Side-chain requirements of a minibinder against acyl carrier protein

An arginine marks the binding site on this acyl carrier protein from Alphaproteobacteria, standing beside a hydrophobic patch that leads to a cluster of glutamates. Variants of a 94-residue helical minibinder were compared against this surface. All structures and binding outcomes described here were predicted by a model, not measured.

Target sequence: MKAKIREIVAKTVELPGGIDRLTDTSDLYEAGMTSFGSVQLMLALEEAFDVEFPERMLNRKLFSSLATISAALEELAPAGAEG

Starting binder: SAIQALRRELEVLEALYRELRGMPPIPGRDEYLAEMAEVMAAQRETIAAYERVSGEHPPGTPPHIAVAKEVQQVLADARFLEIGLRRFMRRARQ

Modelled complex:
Amino acid sequence: MKAKIREIVAKTVELPGGIDRLTDTSDLYEAGMTSFGSVQLMLALEEAFDVEFPERMLNRKLFSSLATISAALEELAPAGAEG
Amino acid sequence: SAIQALRRELEVLEALYRELRGMPPIPGRDEYLAEMAEVMAAQRETIAAYERVSGEHPPGTPPHIAVAKEVQQVLADARFLEIGLRRFMRRARQ
């Protein structure tokens, strides 16, 4: 869920001005996320969604925006969230 | 600091590169070695650029801001490569 992703980013990554001013395509690195923060975010997402990102997805650009993160999680997590 | 973290991450990747070369030529190994060589080259070039720019331009100037951003980008690439490689190696040893 995108709302859940926003919550995790807000708790994990210190962004000047907070997450609420960013769109889904806003670049998180340009917003102030450091390389350390991006790794912490990856780990927090894996824990929250109970997934492990495959090696082919592990790159800087995957974690650059809420949209790219959401697309990756949708690929890994079946659409049957109610089931 | 980000530049110190980049120097340390280069050392980590250099050690992992040697470790990976010592493993059997399983699928994926050579591809990782090639990517690691590219990322480590980028780390070395970025460290050199940072040192040059910092010697010529104060923090907060456009040249220094640009190289500091590059340091963060290259460091992020290197860290994700390290994580992916460690997961690859862990599975290959099991």
């Amino acid at each position: 869920m995108k709302a859940k992703i926003r919550e995790i980013v807000a708790k994990t990554v210190e962004l000047p001005g907070g997450i609420d001013r960013l769109t889904d395509t806003s670049d998180l690195y340009e917003a102030g996320m450091t390389s350390f923060g991006s790794v912490q975010l990856m780990l927090a997402l894996e824990e929250a969604f109970d997934v492990e990102f495959p090696e082919r997805m592990l790159n800087r650009k995957l974690f650059s925006s809420l949209a790219t993160i959401s697309a990756a999680l949708e690929e890994l997590a079946p659409a049957g969230a109610e089931g | 600091s980000a530049i110190q973290a980049l120097r340390r991450e280069l050392e980590v990747l250099e050690a992992l590169y040697r470790e990976l070369r010592g493993m059997p030529p399983i699928p994926g190994r050579d591809e990782y070695l090639a990517e690691m060589a590219e990322v480590m080259a980028a780390q070395r070039e970025t460290i050199a650029a940072y040192e040059r720019v910092s010697g010529e331009h104060p923090p907060g100037t456009p040249p220094h801001i640009a190289v500091a951003k590059e340091v963060q980008q290259v460091l992020a690439d290197a860290r994700f490569l390290e994580i992916g490689l460690r997961r690859f190696m862990r599975r290959a040893r099991q």

The binder presented its third helix, with Asp77 against that arginine, target Arg60. Each mutant was compared with its parent, the best design up to that point. Throughout, mutated positions belong to the binder and their contact partners to the target.

1. Y32R+R87M+R91M replaced Tyr32, which grazed target Glu55, and two arginines: Arg87, salt-bridged to Glu46 and hydrogen-bonded to the Phe53 backbone, and Arg91, paired with Glu55. The mutant ranked far worse. No reliable complex was modelled, plausibly because methionines cannot complement the acidic cluster.

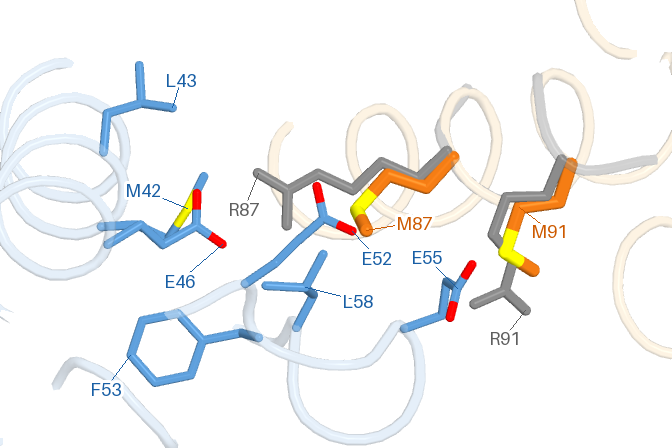
R87M and R91M overlaid on the parent's pose near target Glu46, Glu52 and Glu55, with old side chains gray, new ones orange and target residues blue. Throughout, dashed lines are the polar contacts of just the one model drawn; some don't hold up in repeat predictions, and the text doesn't count them.

2. A76L+R91L altered Ala76, which lay against target Tyr29, Ser35 and Arg60, and Arg91, the partner of Glu55. Computed binding went down sharply, and the binder's placement became uncertain. Crowding by Leu76, the missing charge, or both may have been responsible.

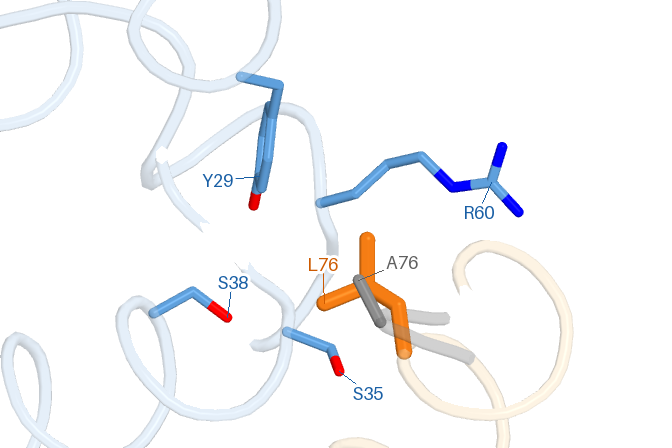
A76L among target Tyr29, Ser35, Ser38 and Arg60.

3. A76N+R87Y changed the same alanine beside target Tyr29, along with the arginine bridging to Glu46. Predicted binding was greatly reduced, leaving no dependable pose. Asparagine may be too large for the alanine's niche, and tyrosine cannot form a salt bridge.

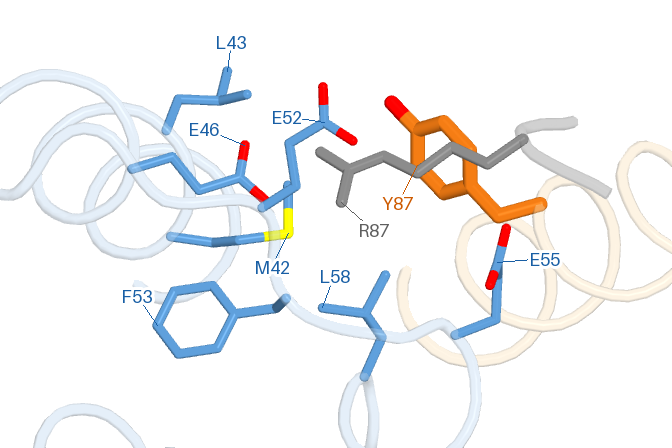
R87Y near target Glu46, Glu52 and Phe53.

4. E51D+Q73D exchanged Glu51, which had no lasting target contact, and Gln73, which rested on Arg60. This mutant ranked better and became the parent. Asp73 still lay against Arg60, and Asp51 made no steady contact. Attraction between Asp73 and the arginine is a possible reason, although the contacts themselves showed no gain.

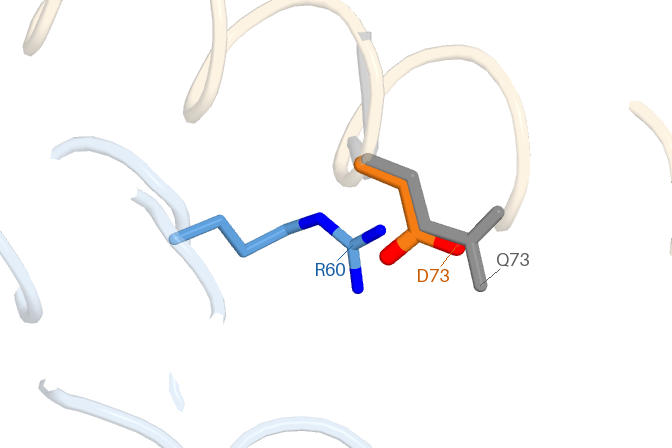
Q73D beside target Arg60.

5. D73G+F80M involved Asp73, on target Arg60, and Phe80, which sat among Ser38, Val39, Met42, Leu58, Asn59, Arg60 and Phe63. The pair was predicted to destabilize the complex severely, and no clear arrangement emerged. Methionine probably filled the patch less well than a flat ring, while glycine may have loosened the helix.

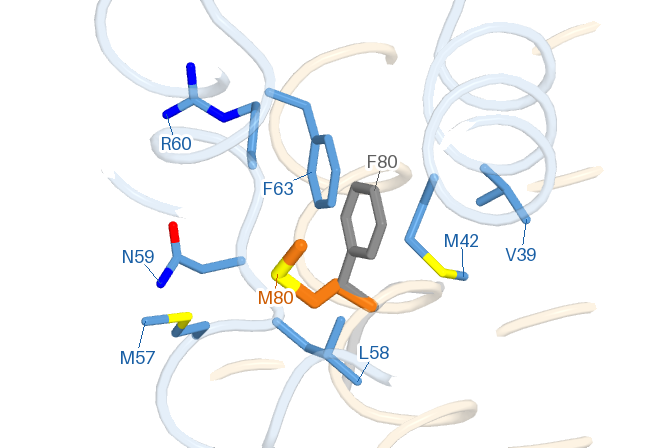
F80M overlaid on the parent's pose near target Val39, Met42 and Phe63.

6. D77Q+F80A+R87K changed the salt-bridge partners of target Arg60 and Glu46, together with the ring on the hydrophobic patch. The result was far inferior by the score and could not be placed reliably. All three regions of the interface were probably weakened, so no single mutation could be blamed.

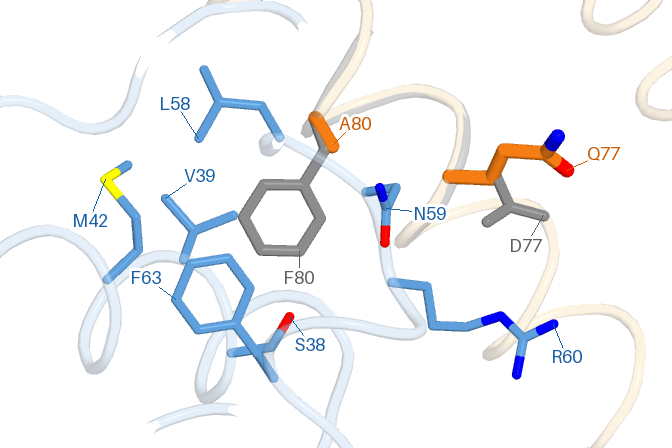
F80A and D77Q overlaid on the parent's pose near target Met42, Arg60 and Phe63.

7. R79K+R87E replaced Arg79, which hydrogen-bonded to target Ser35 and touched Val39, and Arg87 at the glutamate cluster. Computed binding fell steeply. No trustworthy pose remained, but repulsion of Glu87 by target Glu46 and Glu52 is a reasonable inference.

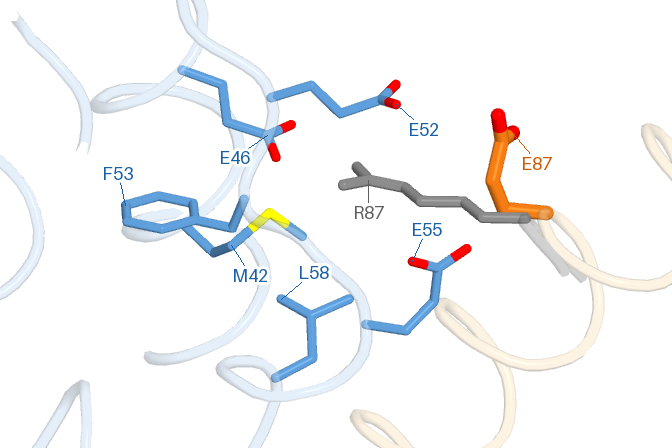
R87E overlaid on the parent's pose near target Glu46, Glu52 and Glu55.

8. D77Y+R87I+F88N substituted the residues paired with target Arg60 and Glu46, plus Phe88, which only brushed Glu55. It ranked far below the parent, with its binding geometry unresolved. Giving up salt bridges on both sides of the hydrophobic patch was the likely cost.

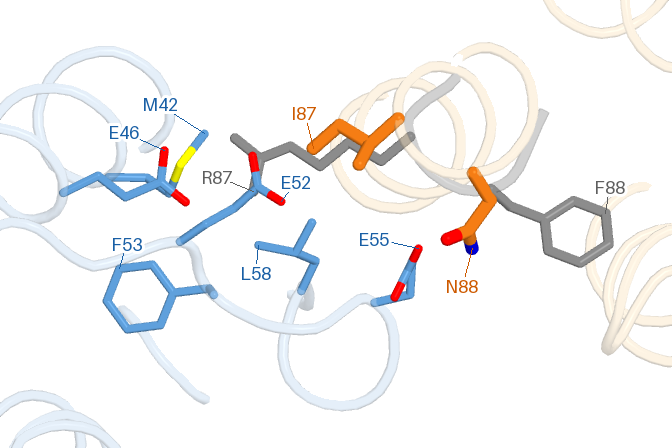
R87I and F88N overlaid on the parent's pose near target Glu46, Glu55 and Leu58.

9. D73T+F80W varied the aspartate on target Arg60 and the phenylalanine against Val39, Met42 and Phe63. Predicted binding was much reduced. Thr73 and Trp80 kept the old neighbours, and Trp80 added a hydrogen bond to Tyr29, but binder Gln72 lost its hold on target Thr34 and Ser35. The larger ring may have displaced the helix.

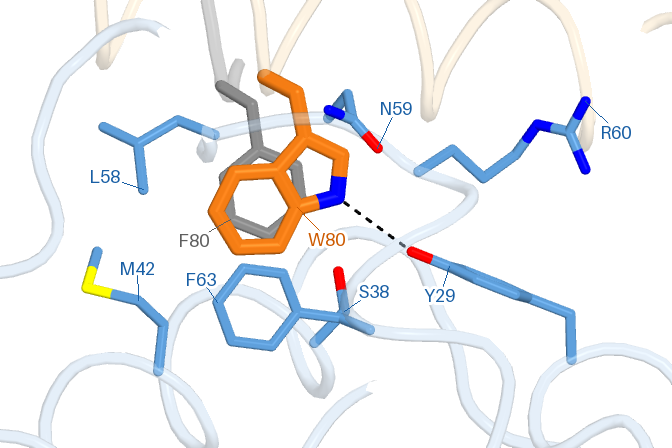
F80W among target Tyr29, Met42, Arg60 and Phe63.

10. Q72Y+R87K altered Gln72, which touched target Thr34 and hydrogen-bonded to the side chain and backbone of Ser35, and Arg87, the partner of Glu46. The mutant was far inferior by the score and had no well-defined pose. Tyrosine may not fit the glutamine's polar site, and lysine, though positive, lacks arginine's reach and hydrogen-bonding geometry.

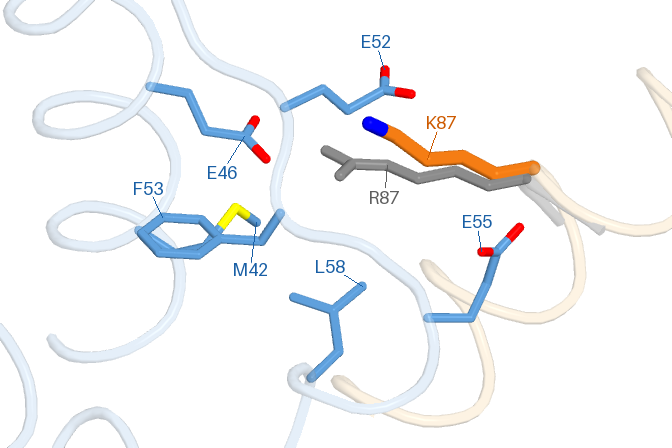
R87K overlaid on the parent's pose near target Glu46, Glu52 and Phe53.

11. H64Y+R79Y put tyrosines in place of His64, which had no steady partner, and Arg79, which met target Ser35 and Val39. Predicted binding improved, and both mutations were carried forward. Tyr79 lay across Ser35, Phe36 and Val39, whereas Tyr64 stayed unengaged. An aromatic ring probably suited this largely nonpolar surface, although its effect was not isolated.

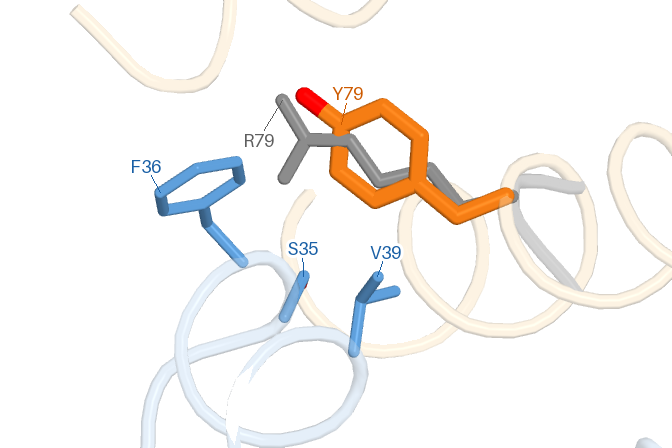
R79Y beside target Ser35, Phe36 and Val39.

12. Y32E+R87A changed Tyr32, now resting on target Glu55, and Arg87, now bridging both Glu46 and Glu52. Computed binding dropped substantially. Glu32 sat close to the like-charged Glu55, which Ala87 scarcely reached, suggesting that repulsion compounded the loss of salt bridges.

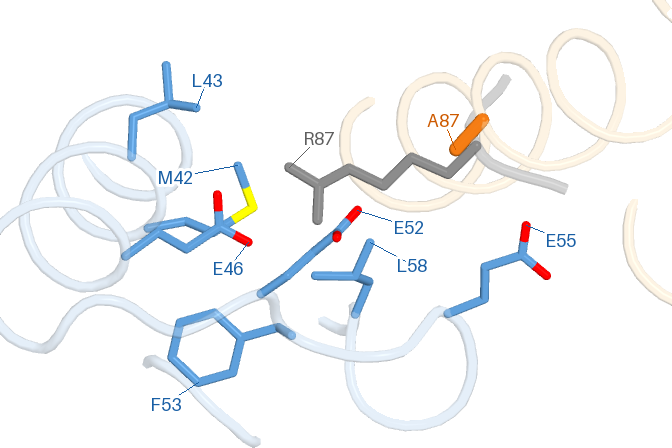
R87A near target Glu46, Glu52 and Glu55.

13. A76Q+Y79N replaced the alanine against target Tyr29, Ser35 and Arg60 and the tyrosine spanning Ser35, Phe36 and Val39. This combination ranked far worse. Asn79 and the Gln76 backbone hydrogen-bonded to Ser35, but binder Gln72 no longer did, and the Phe36 contact disappeared. The new bonds apparently did not repay those losses.

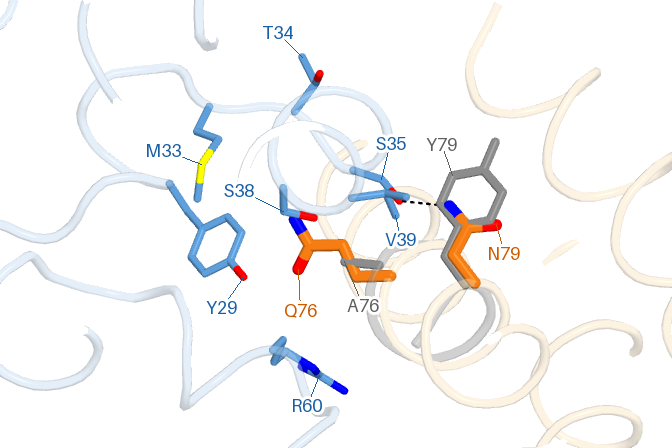
A76Q and Y79N near target Tyr29, Ser35, Val39 and Arg60.

14. D73Y+D77Y+F80Q exchanged two aspartates, both salt-bridged to target Arg60 in this parent, and the ring on the hydrophobic patch. Strong destabilization of the complex was predicted, with no credible pose. A polar amide probably suited the patch poorly, and Arg60 was left without its acidic partners.

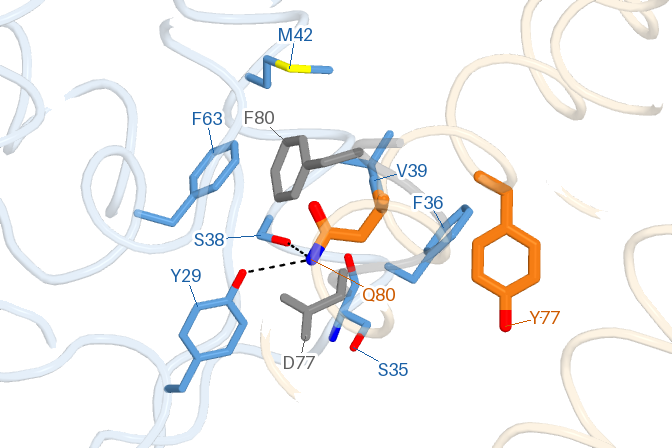
F80Q and D77Y with target Tyr29, Val39, Met42 and Phe63.

15. D73L+G84R+F88M altered Asp73, paired with target Arg60, Gly84, barely within reach of Glu55 and Leu58, and Phe88, which skimmed Glu55. Computed binding went up, making this the new parent. Leu73 lay against Tyr29 and Arg60, and Arg84 against Glu55 and Leu58, while the backbones of Leu73 and Met88 hydrogen-bonded to Arg60 and Glu55, respectively. Broader packing and added positive charge may together have outweighed the lost salt bridge.

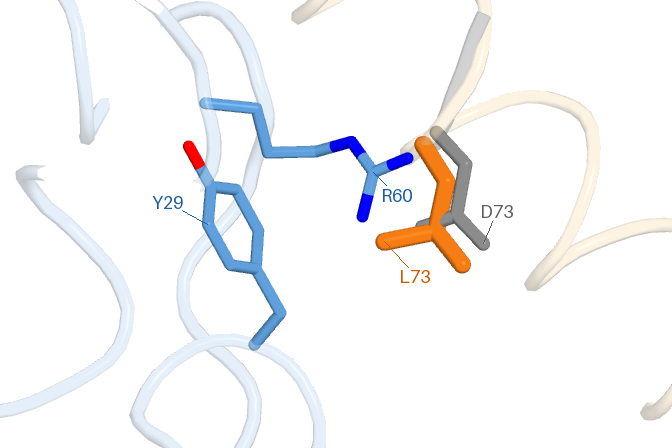
D73L beside target Tyr29 and Arg60.

16. L75F+M88E changed Leu75, which touched target Ser35, and Met88, whose backbone bonded to Glu55. The mutant ranked much worse and gave no convincing complex. Phenylalanine may have crowded Ser35, or Glu88 may have been repelled by Glu55.

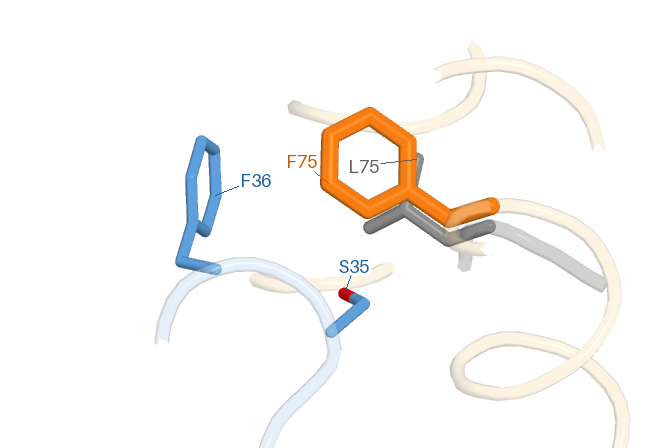
L75F near target Ser35 and Phe36.

17. K69N+Q72G+I83E replaced Lys69, salt-bridged to target Glu30, Gln72, at Thr34 and Ser35, and Ile83, on Val39 and Met42. Predicted binding was reduced. Asn69 had no steady partner, Gly72 offered only a backbone hydrogen bond to Ser35, and Glu83 touched Met42 alone. These losses, and a charge on nonpolar surface, could each have contributed.

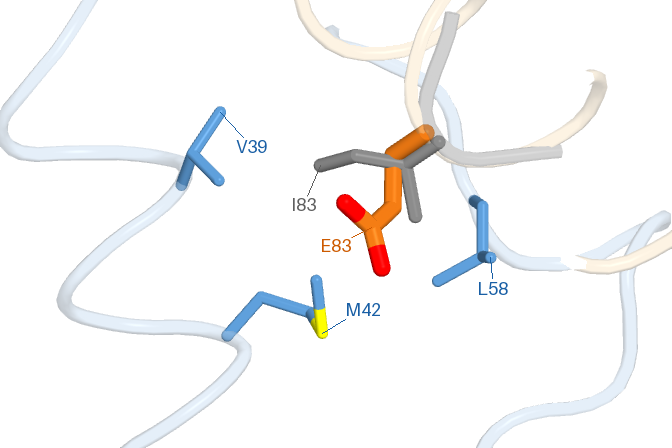
I83E near target Val39, Met42 and Leu58.

18. M36L+M89I substituted two binder methionines that lacked persistent target contacts. Predicted binding was essentially unchanged, and the parent was retained. Binder Phe80 regained a contact with target Leu58, but neither new side chain engaged the target, which probably explains the neutral result.

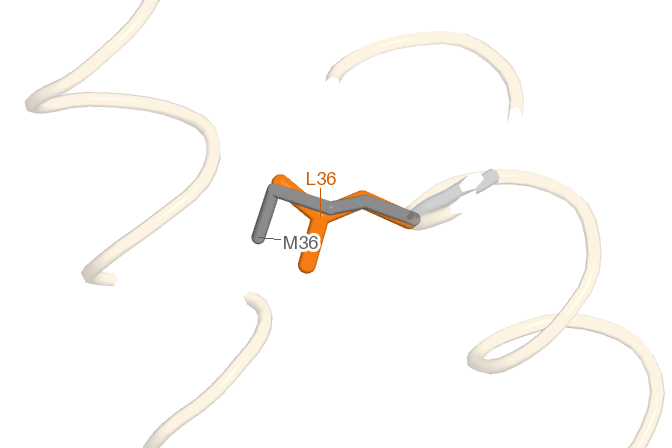
M36L, with no target residue close enough to be drawn.

The best design overall was mutant 15, which ranked far better than the start and differed from it by E51D+H64Y+Q73L+R79Y+G84R+F88M.

Final binder: SAIQALRRELEVLEALYRELRGMPPIPGRDEYLAEMAEVMAAQRETIAAYDRVSGEHPPGTPPYIAVAKEVQLVLADAYFLEIRLRRMMRRARQ

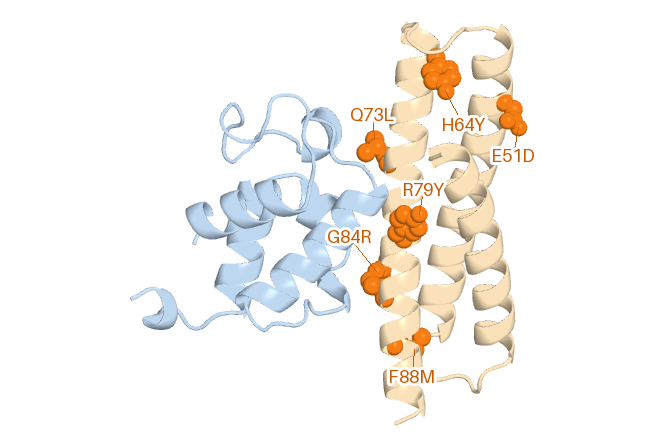
The final complex, with the target pale blue, the binder pale orange and side chains that differ from the start as orange spheres.

The predictions favored a helix with a nonpolar centre and matched charges on either side. In the confidently modelled final interface, binder Phe80 and Ile83 covered target Val39 and Met42, Tyr79 reached target Phe36, and Leu73 and the small Ala76 lay against target Tyr29 and Arg60. Binder Leu75 touched target Ser35, to which Gln72 supplied hydrogen bonds. Binder Lys69 and Asp77 paired with target Glu30 and Arg60, while arginines at binder positions 84, 87, 90 and 91 faced the cluster of Glu46, Glu52 and Glu55.

The predictions disfavored replacing binder Gln72, Asp77, Phe80 or Arg87, enlarging positions 75 or 76, putting small polar or acidic residues on the hydrophobic surface, and bringing acids near the target's glutamates. Because every mutant combined several mutations, these preferences are inferences, best supported where they recurred: a small residue at 76, phenylalanine at 80 and arginine at 87.